# Nanobody design against an OB domain-containing protein

The target was an OB domain-containing protein from unclassified Acidobacteriota, possibly a single domain of it.

Target sequence: MELLETKQSATQTTIDIVGQVKNISTREVSGVTVYCDFQDAAGKSVRVVEGQLDTDPLAPNKISTFKISTRSSPEVKRFNVTFAQIFGGRLVTKDSRKP

Starting nanobody, numbered sequentially like the target: EVQLVESGGGLVQPGGSLRLSCAASGRTFSINAMAWFRQAPGQEREFVAGIDLRFGKFLYADSVRGRFTNSRDNSKNTLYLQMNSLRAEDTAVYYCAAETLHYYRARGYYYYADYWGQGTLVTVSS

Folding the sequences together gives this model.
Amino acid sequence: MELLETKQSATQTTIDIVGQVKNISTREVSGVTVYCDFQDAAGKSVRVVEGQLDTDPLAPNKISTFKISTRSSPEVKRFNVTFAQIFGGRLVTKDSRKP
Amino acid sequence: EVQLVESGGGLVQPGGSLRLSCAASGRTFSINAMAWFRQAPGQEREFVAGIDLRFGKFLYADSVRGRFTNSRDNSKNTLYLQMNSLRAEDTAVYYCAAETLHYYRARGYYYYADYWGQGTLVTVSS
């Protein structure tokens, strides 16, 4: 999986992460879980939220969007995104996001 | 802990049908997903069909799509596999598997399947 972009937005009540991921493998992937680990300034996990890709199954070289939403929390300063496949464990992720 | 017990295997002719059952017991509330895998002699164990219980999503390998159907009872304790239009290539030991609520973080640690049944043999032969 190649993580292409994430965008955080927040209201008084919600934090949203919208992103794009590409299947850079030679095989279709299905049953993908998106994990977003919301962290404090020190990198300590505050909350982990699970979601799905908008496109599942995802064919080789195709891109899916995803959206993760959680309740706004003042301690949340960082986030980390990972992917896992049902019965396949964590998917290797290339982070290609720009600063 | 979780125990998984398969049943329903047997000998069937090509084109025939079988229904497999997997009864789960123990701490079943922690199960995120259940699936059927199969292993033919000399082959690696392969995914056949499953359900992601968190999202209610049924998943099928391409080789069985349209021929096999997963279902479960309302208690979520039993997973069924209806196998139709069976072919010789479907001959294998069929295993039930369960994946728990464990989170796969970027700690370099993950699980493939936390619990396996003992298997039930399906033989498709003339």

All structures and binding outcomes here came from computation, not experiment.

## 1. M34Y, R105K, Y112W

The first candidate combined M34Y in CDR1 with R105K and Y112W in CDR3, and was expected to leave affinity about unchanged. Tyr34 only grazed target Phe87, as methionine had, and Lys105 brushed target Gly89 and Arg90 where arginine had made no lasting contact. Trp112 rested on target Gly88, replacing tyrosine's faint touch on Phe87. These contacts apparently added little, and the starting design remained the baseline.

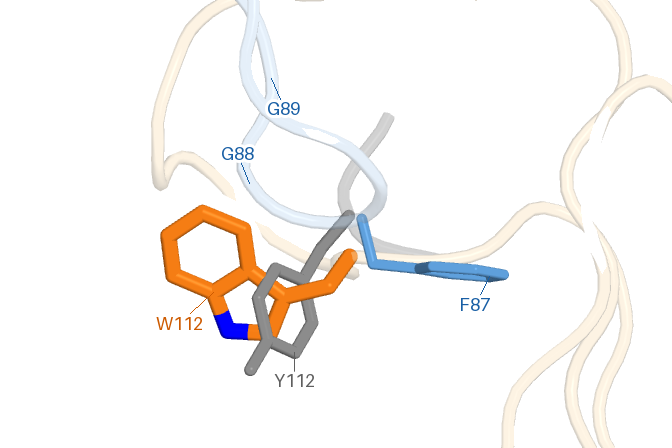
Y112W beside target Phe87, Gly88 and Gly89, with the old side chain gray, the new one orange and target residues blue, as in all close-ups. In every panel, a dashed line is a polar contact in that particular model; the discussion ignores those that don't recur across predictions.

## 2. R54S, R105T, Y112F

R54S in CDR2, together with R105T and Y112F, was expected to enhance affinity. Arg54 had hydrogen-bonded to target Thr33 and Tyr35 and formed a salt bridge with Glu50; serine made just a hydrogen bond to that glutamate. Position 105 stayed uninvolved. Phe112, lacking tyrosine's hydroxyl, settled against target Tyr35, Ala84 and Gly89.

The pose shifted, bringing binder Leu101 and Tyr110 onto target Tyr35. Binder Tyr103 left that ring and hydrogen-bonded to target Glu50, while binder Ala113 lost target Phe87. The broader packing may have outweighed the lost salt bridge. All three swaps entered the baseline.

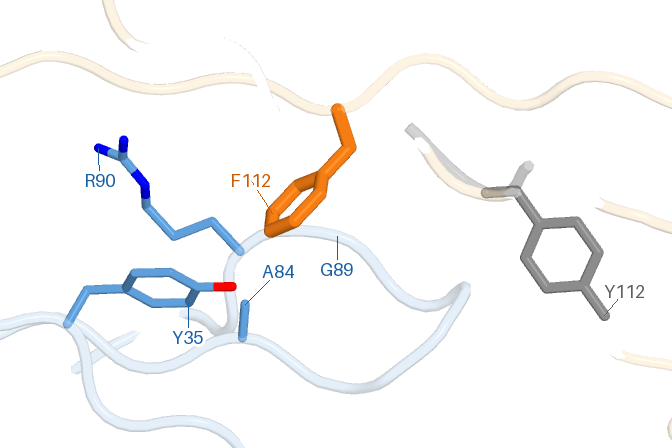
Y112F near target Tyr35, Ala84, Gly89 and Arg90, with the old binder laid onto the new pose.

## 3. A33G, F55L, Y103D

With A33G, F55L and Y103D, expected affinity fell sharply, and no reliable pose emerged. In the baseline, binder Ala33 lay against target Ile86 and Phe87, and binder Phe55 covered target Glu50, Gly51 and Gln52. Binder Tyr103 contacted target Val48 and Glu50. Each swap trimmed nonpolar surface, and Asp103 may also have been repelled by the glutamate.

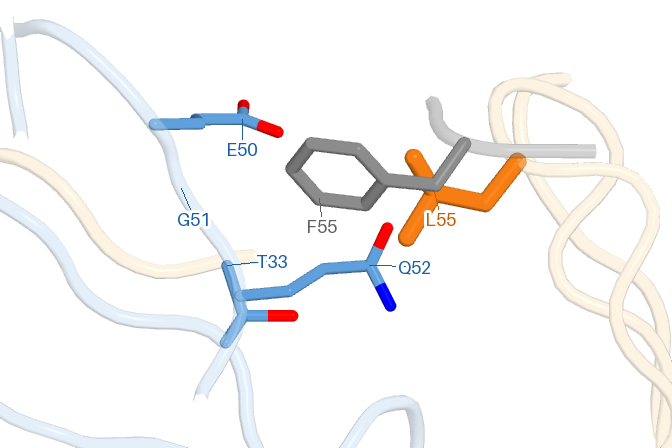
F55L with target Thr33, Glu50, Gly51 and Gln52.

## 4. A35L, A98W, Y109E

A candidate carrying A35L, A98W and Y109E was expected to reduce affinity greatly, and could not be placed with confidence. Binder Ala35 had packed against target Phe87, with binder Ala98 just within reach of the same ring. Enlarging both could have crowded that site or the nanobody's own core. Binder Tyr109 had only skimmed target Arg90, leaving glutamate's role unclear.

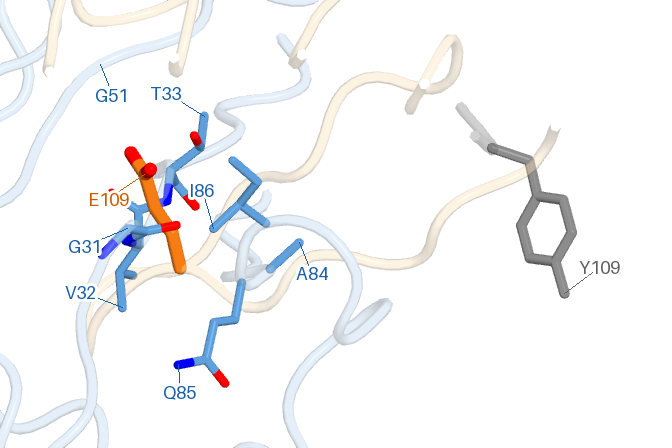
Y109E on the earlier pose, with target Gly31 to Thr33, Gly51 and Ala84 to Ile86.

## 5. A35S, I51W, F55Y

A35S, I51W and F55Y together brought a large drop in expected affinity, with no dependable pose. Ser35 put a hydroxyl where a methyl group had met target Phe87, and Tyr55 added one to the ring covering target Glu50 to Gln52. Binder Ile51 had scarcely reached target Ile86, so tryptophan there may instead have distorted CDR2.

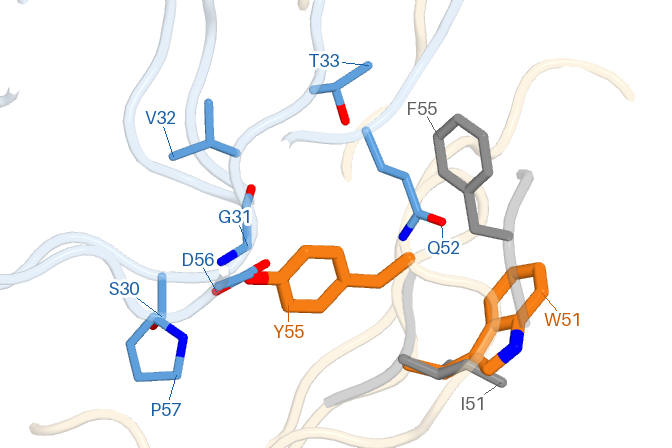
F55Y and I51W on the earlier pose, with target Ser30 to Thr33, Gln52, Asp56 and Pro57.

## 6. D52L, Y110H, F112E

Swapping in D52L, Y110H and F112E was expected to reduce affinity. Leu52 packed against target Gly31 and Ile86, more contact than aspartate had managed. However, His110 and Glu112 held no stable contacts. Tyrosine at 110 had packed on target Tyr35, Thr82 and Arg90 and hydrogen-bonded to the last two, while phenylalanine at 112 had covered a largely nonpolar patch. The pose moved, with binder Tyr104 replacing Leu101 and Tyr103 against target Tyr35 and Val48. The CDR3 losses probably dominated.

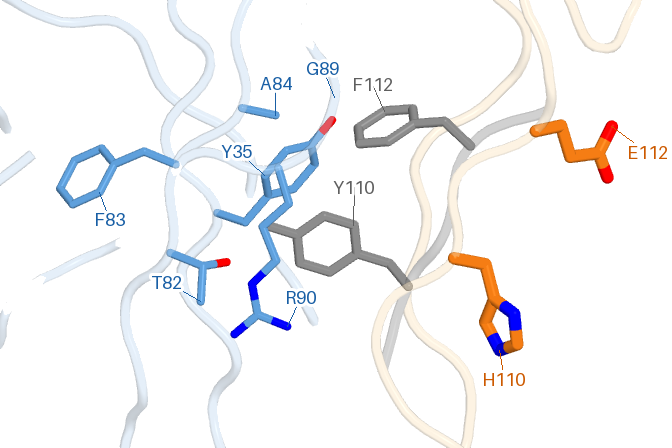
Y110H and F112E with target Tyr35, Thr82 to Ala84, Gly89 and Arg90.

## 7. Y103F, G108K, Y110L

The CDR3 swaps Y103F, G108K and Y110L were expected to reduce affinity severely, and the pose became uncertain. Both tyrosine hydroxyls disappeared, presumably taking with them hydrogen bonds from position 103 to target Glu50 and from 110 to target Thr82 and Arg90. Binder Gly108 had sat at the fringe, near target Asp37 and Ser45; any attraction between lysine and that aspartate did not compensate.

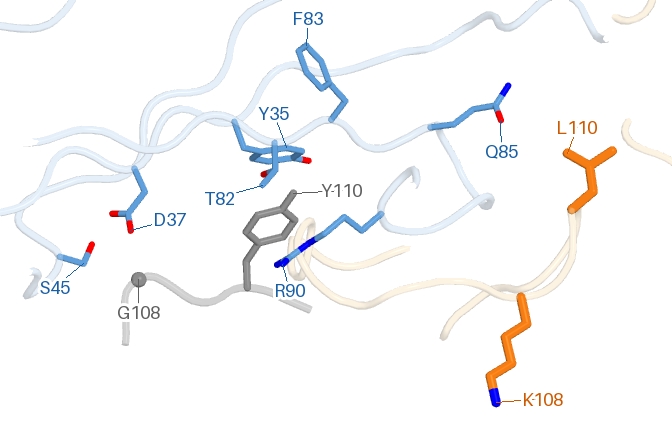
Y110L and G108K on the earlier pose, with target residues including Tyr35, Asp37, Ser45, Thr82 and Arg90.

## 8. A98L, G108D, F112S

For A98L, G108D and F112S, the expectation was reduced affinity, again without a trustworthy pose. Serine was likely too small and polar to replace binder Phe112 against target Tyr35, Ala84 and Gly89. Asp108 may have brought a like charge near target Asp37, and Leu98 added bulk beside target Phe87.

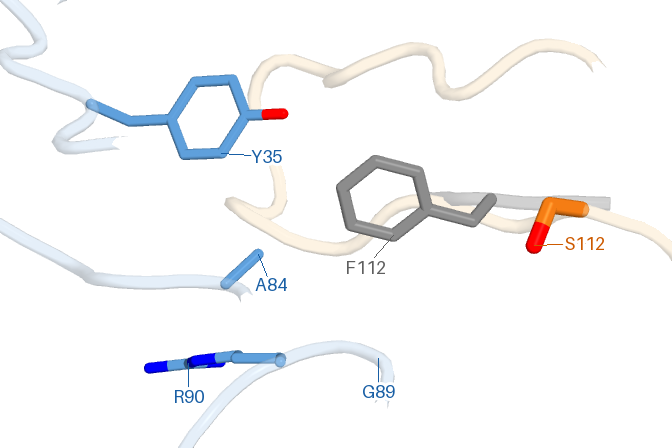
F112S with target Tyr35, Ala84, Gly89 and Arg90.

## 9. L59V, Y103F, G108R

Expected affinity dropped steeply when L59V, Y103F and G108R were combined, and no convincing complex was modelled. Valine may have been too short to keep binder Leu59's contact with target Ile86, and Phe103 could not hydrogen-bond to target Glu50. Arg108 replaced a glycine whose flexibility might matter to the shape of CDR3.

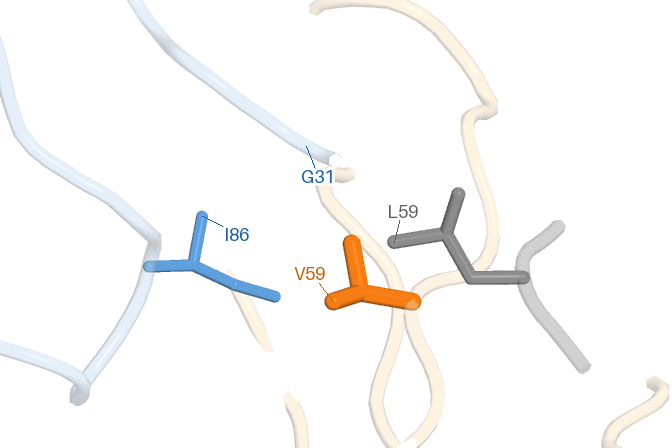
L59V with target Gly31 and Ile86.

## 10. A33M, F55D, G108A

This candidate bore A33M, F55D and G108A and was expected to reduce affinity substantially. Its placement was unresolved. Methionine may not have fitted where binder Ala33 met target Ile86 and Phe87, while Asp55 exchanged a packing ring for a negative charge near target Glu50. Ala108 was a milder change, whose effect could not be separated.

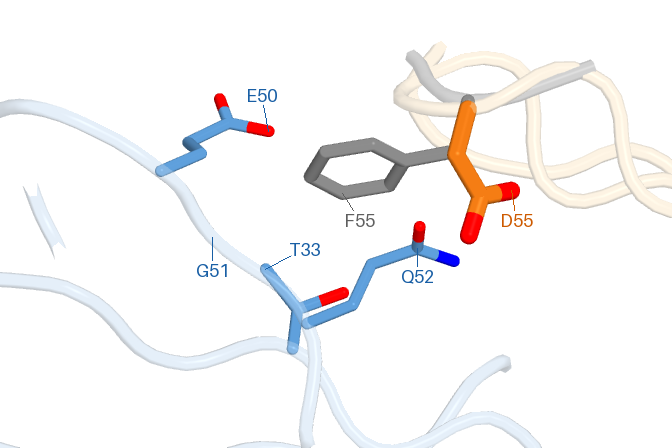
F55D on the earlier pose, with target Thr33, Glu50, Gly51 and Gln52.

## 11. N32S, S54D, F55I

A large reduction in affinity was expected from N32S, S54D and F55I, which yielded no credible pose. Binder Ser54 had hydrogen-bonded to target Glu50, which aspartate would tend to repel. Branched Ile55 probably could not lie over target Gly51 as a flat ring did. Binder Asn32 had made only glancing contact with target Tyr35 and Glu50.

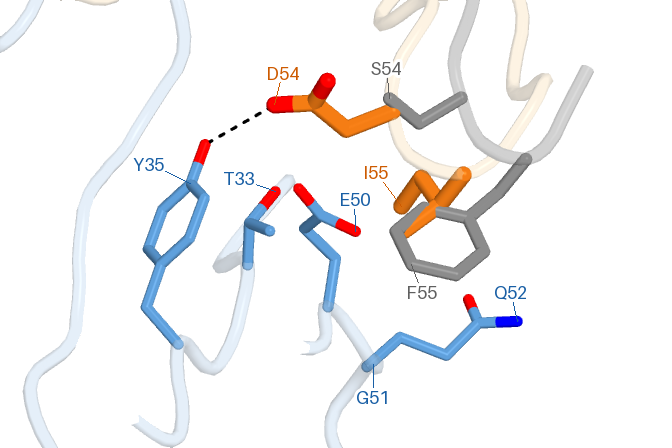
F55I and S54D with target Thr33, Tyr35 and Glu50 to Gln52.

## 12. D52Y, S54R, Y103N

D52Y, S54R and Y103N were expected to reduce affinity. Tyr52 gained a hydrogen bond to target Thr33 and packed against Ile86, and the restored Arg54 formed a salt bridge with target Glu50. Asn103, though, kept neither of tyrosine's contacts with target Val48 and Glu50. That loss may have outweighed the new CDR2 contacts.

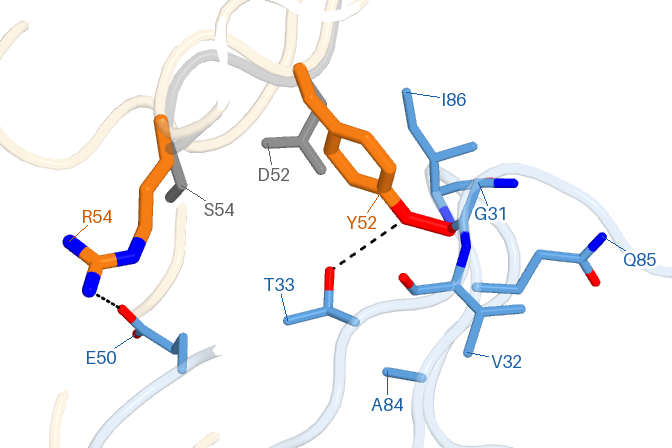
D52Y and S54R with target Gly31 to Thr33, Glu50 and Ala84 to Ile86.

## 13. N32W, E99V, Y103K

Introducing N32W, E99V and Y103K cut expected affinity heavily and left the pose in doubt. Binder Glu99 had both packed against target Phe87 and hydrogen-bonded to its backbone, a bond valine's side chain could not make. Lys103 offered a charge complementary to target Glu50 but no ring for Val48, and Trp32 added bulk at a marginal contact.

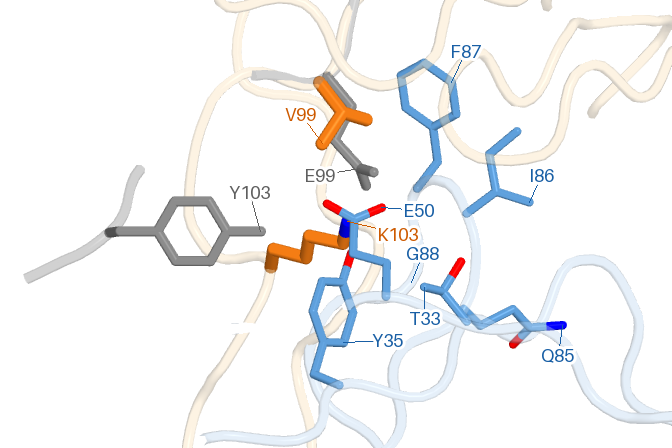
E99V and Y103K on the earlier pose, with target Thr33, Tyr35, Glu50 and Gln85 to Gly88.

## 14. D52L, K57T, D114Y

D52L and K57T in CDR2, with D114Y in CDR3, were expected to enhance affinity greatly. Where aspartate had barely reached target Thr33 and Ile86, Leu52 packed against Gly31 and Ile86. Thr57 traded lysine's salt bridge with target Asp56 for a hydrogen bond to target Gln52. Tyr114 turned a faint contact with target Phe87 into firm packing.

Binder Phe55 also gained target Thr33, although binder Ser54 lost its bond to target Glu50 and binder Tyr110 stopped packing on target Thr82. Replacing two charges beside hydrophobic residues plausibly helped, but no swap was tested alone. This candidate became the baseline.

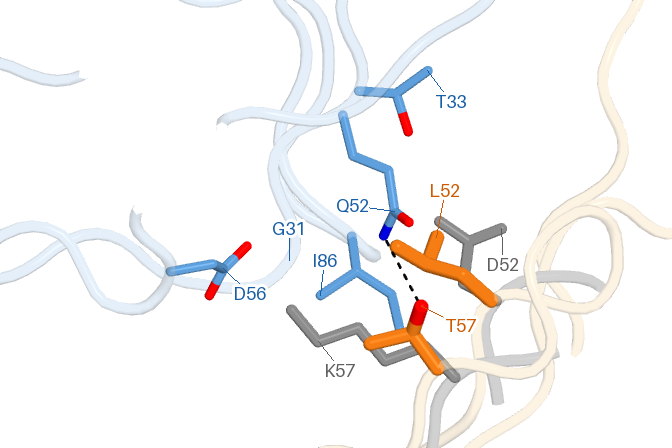
D52L and K57T with target Gly31, Thr33, Gln52, Asp56 and Ile86.

## 15. F55H, T57L, Y114H

Against the updated baseline, F55H, T57L and Y114H were expected to reduce affinity. His55 hydrogen-bonded to target Thr33 and still touched Gln52, but no longer covered Glu50 and Gly51. Leu57 leaned on target Asp56 and gave up threonine's hydrogen bond. His114 stayed on target Phe87, while binder Ala33 came away from it. Thinner packing and the lost bond were plausible causes.

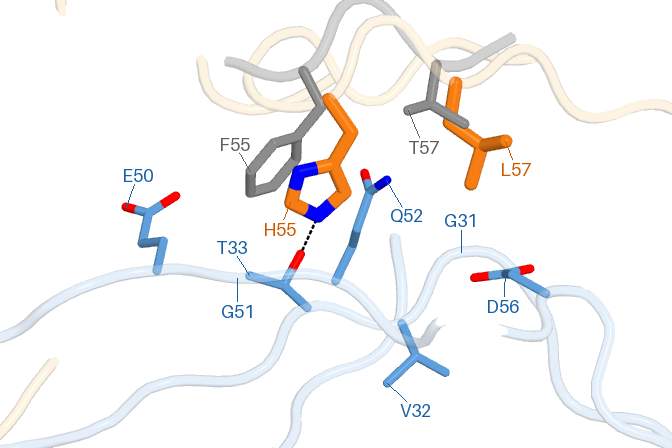
F55H and T57L with target Gly31 to Thr33, Glu50 to Gln52 and Asp56.

## 16. G50N, A98D, A106G

Affinity was expected to fall markedly with G50N, A98D and A106G, and no pose was well supported. The original residues had only brushed the target: binder Gly50 at Ile86, Ala98 at Phe87, and Ala106 at Lys44 and Ser45. Such light contacts did not explain the result, though polar groups crowding the hydrophobic site might have contributed.

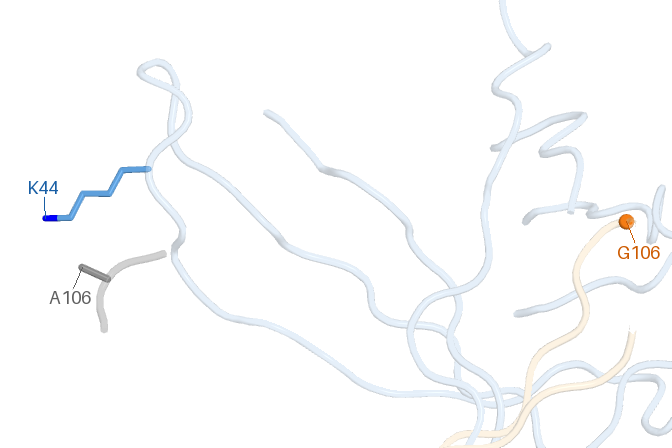
A106G on the earlier pose, with target Lys44.

## 17. L52D, Y110L, F112Y

Two reversions, L52D and F112Y, accompanied Y110L and were together expected to reduce affinity drastically. No reliable pose remained. Asp52 put a charge back beside target Ile86, and Tyr112 added a hydroxyl to the ring that had met target Ala84 and Gly89. Both had been tolerated in the starting design, casting some suspicion on Leu110, whose side chain could not hydrogen-bond to target Thr82 or Arg90.

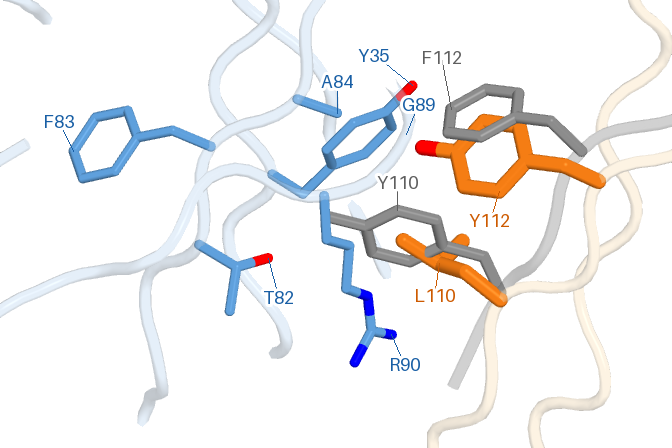
Y110L and F112Y with target Tyr35, Thr82 to Ala84, Gly89 and Arg90.

## 18. M34L, L52F, F55Q

The combination of M34L, L52F and F55Q lowered expected affinity. Leu34 stayed marginal to target Phe87, and Phe52 kept leucine's contacts with target Gly31 and Ile86. Gln55 retained only target Gln52, losing Thr33, Glu50 and Gly51, and binder Ala33 slipped off target Phe87. The missing ring at 55 seemed the likeliest cause.

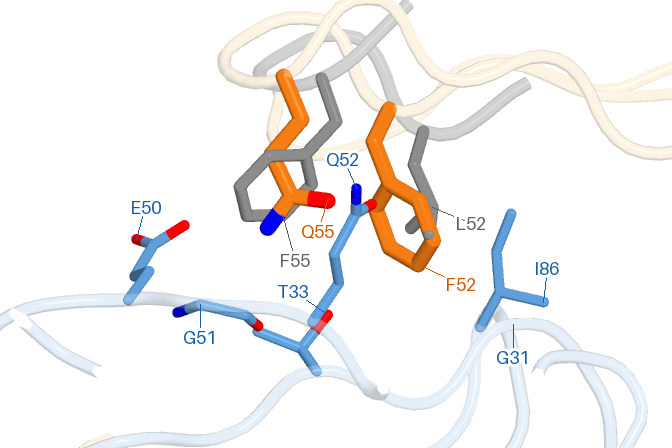
F55Q and L52F with target Gly31, Thr33, Glu50 to Gln52 and Ile86.

## The final design and what the predictions favored

Candidate 14 was the best overall, carrying D52L, R54S, K57T, R105T, Y112F and D114Y. It was expected to bind far more strongly than the starting nanobody, with moderate confidence in the modelled interface.

Final sequence: EVQLVESGGGLVQPGGSLRLSCAASGRTFSINAMAWFRQAPGQEREFVAGILLSFGTFLYADSVRGRFTNSRDNSKNTLYLQMNSLRAEDTAVYYCAAETLHYYTARGYYYFAYYWGQGTLVTVSS

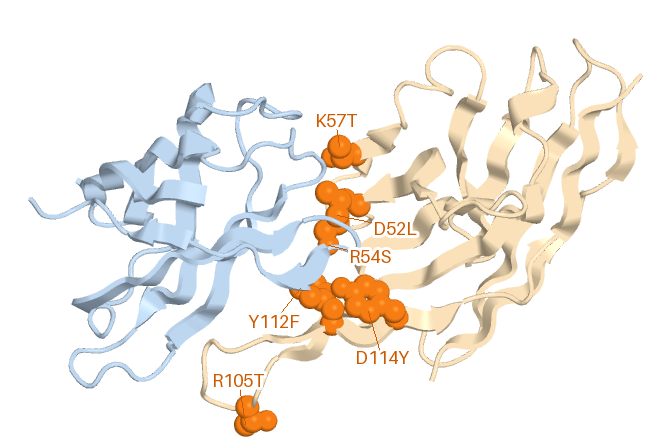
The final complex, with the target pale blue, the binder pale orange and side chains differing from the start as orange spheres.

Because swaps always came in groups, these preferences were inferences. The predictions favored a largely hydrophobic enclosure for the target's Ile86 and Phe87 loop. Binder Ala33, Ala35, Phe37, Ala97 and Tyr114 surrounded that phenylalanine, with Glu99 hydrogen-bonding to its backbone, while binder Leu52 and Leu59 covered the isoleucine.

On the neighboring target surface, they favored phenylalanine at binder 55 over Thr33 and Glu50 to Gln52, and at binder 112 against Ala84 and Gly89. Binder Leu101 supplied packing on target Tyr35, and Thr57 a small polar partner for target Gln52. Tyrosine suited binder 103 and 110, combining ring packing with hydrogen bonds to target Glu50 and to Thr82 and Arg90, respectively.

The predictions argued against altering the small binder residues at 33, 35, 98 and 108, or adding acidic side chains near target Glu50. Above all, they disfavored replacing binder Phe55, Tyr103 or Tyr110: every candidate that did so had lower expected affinity.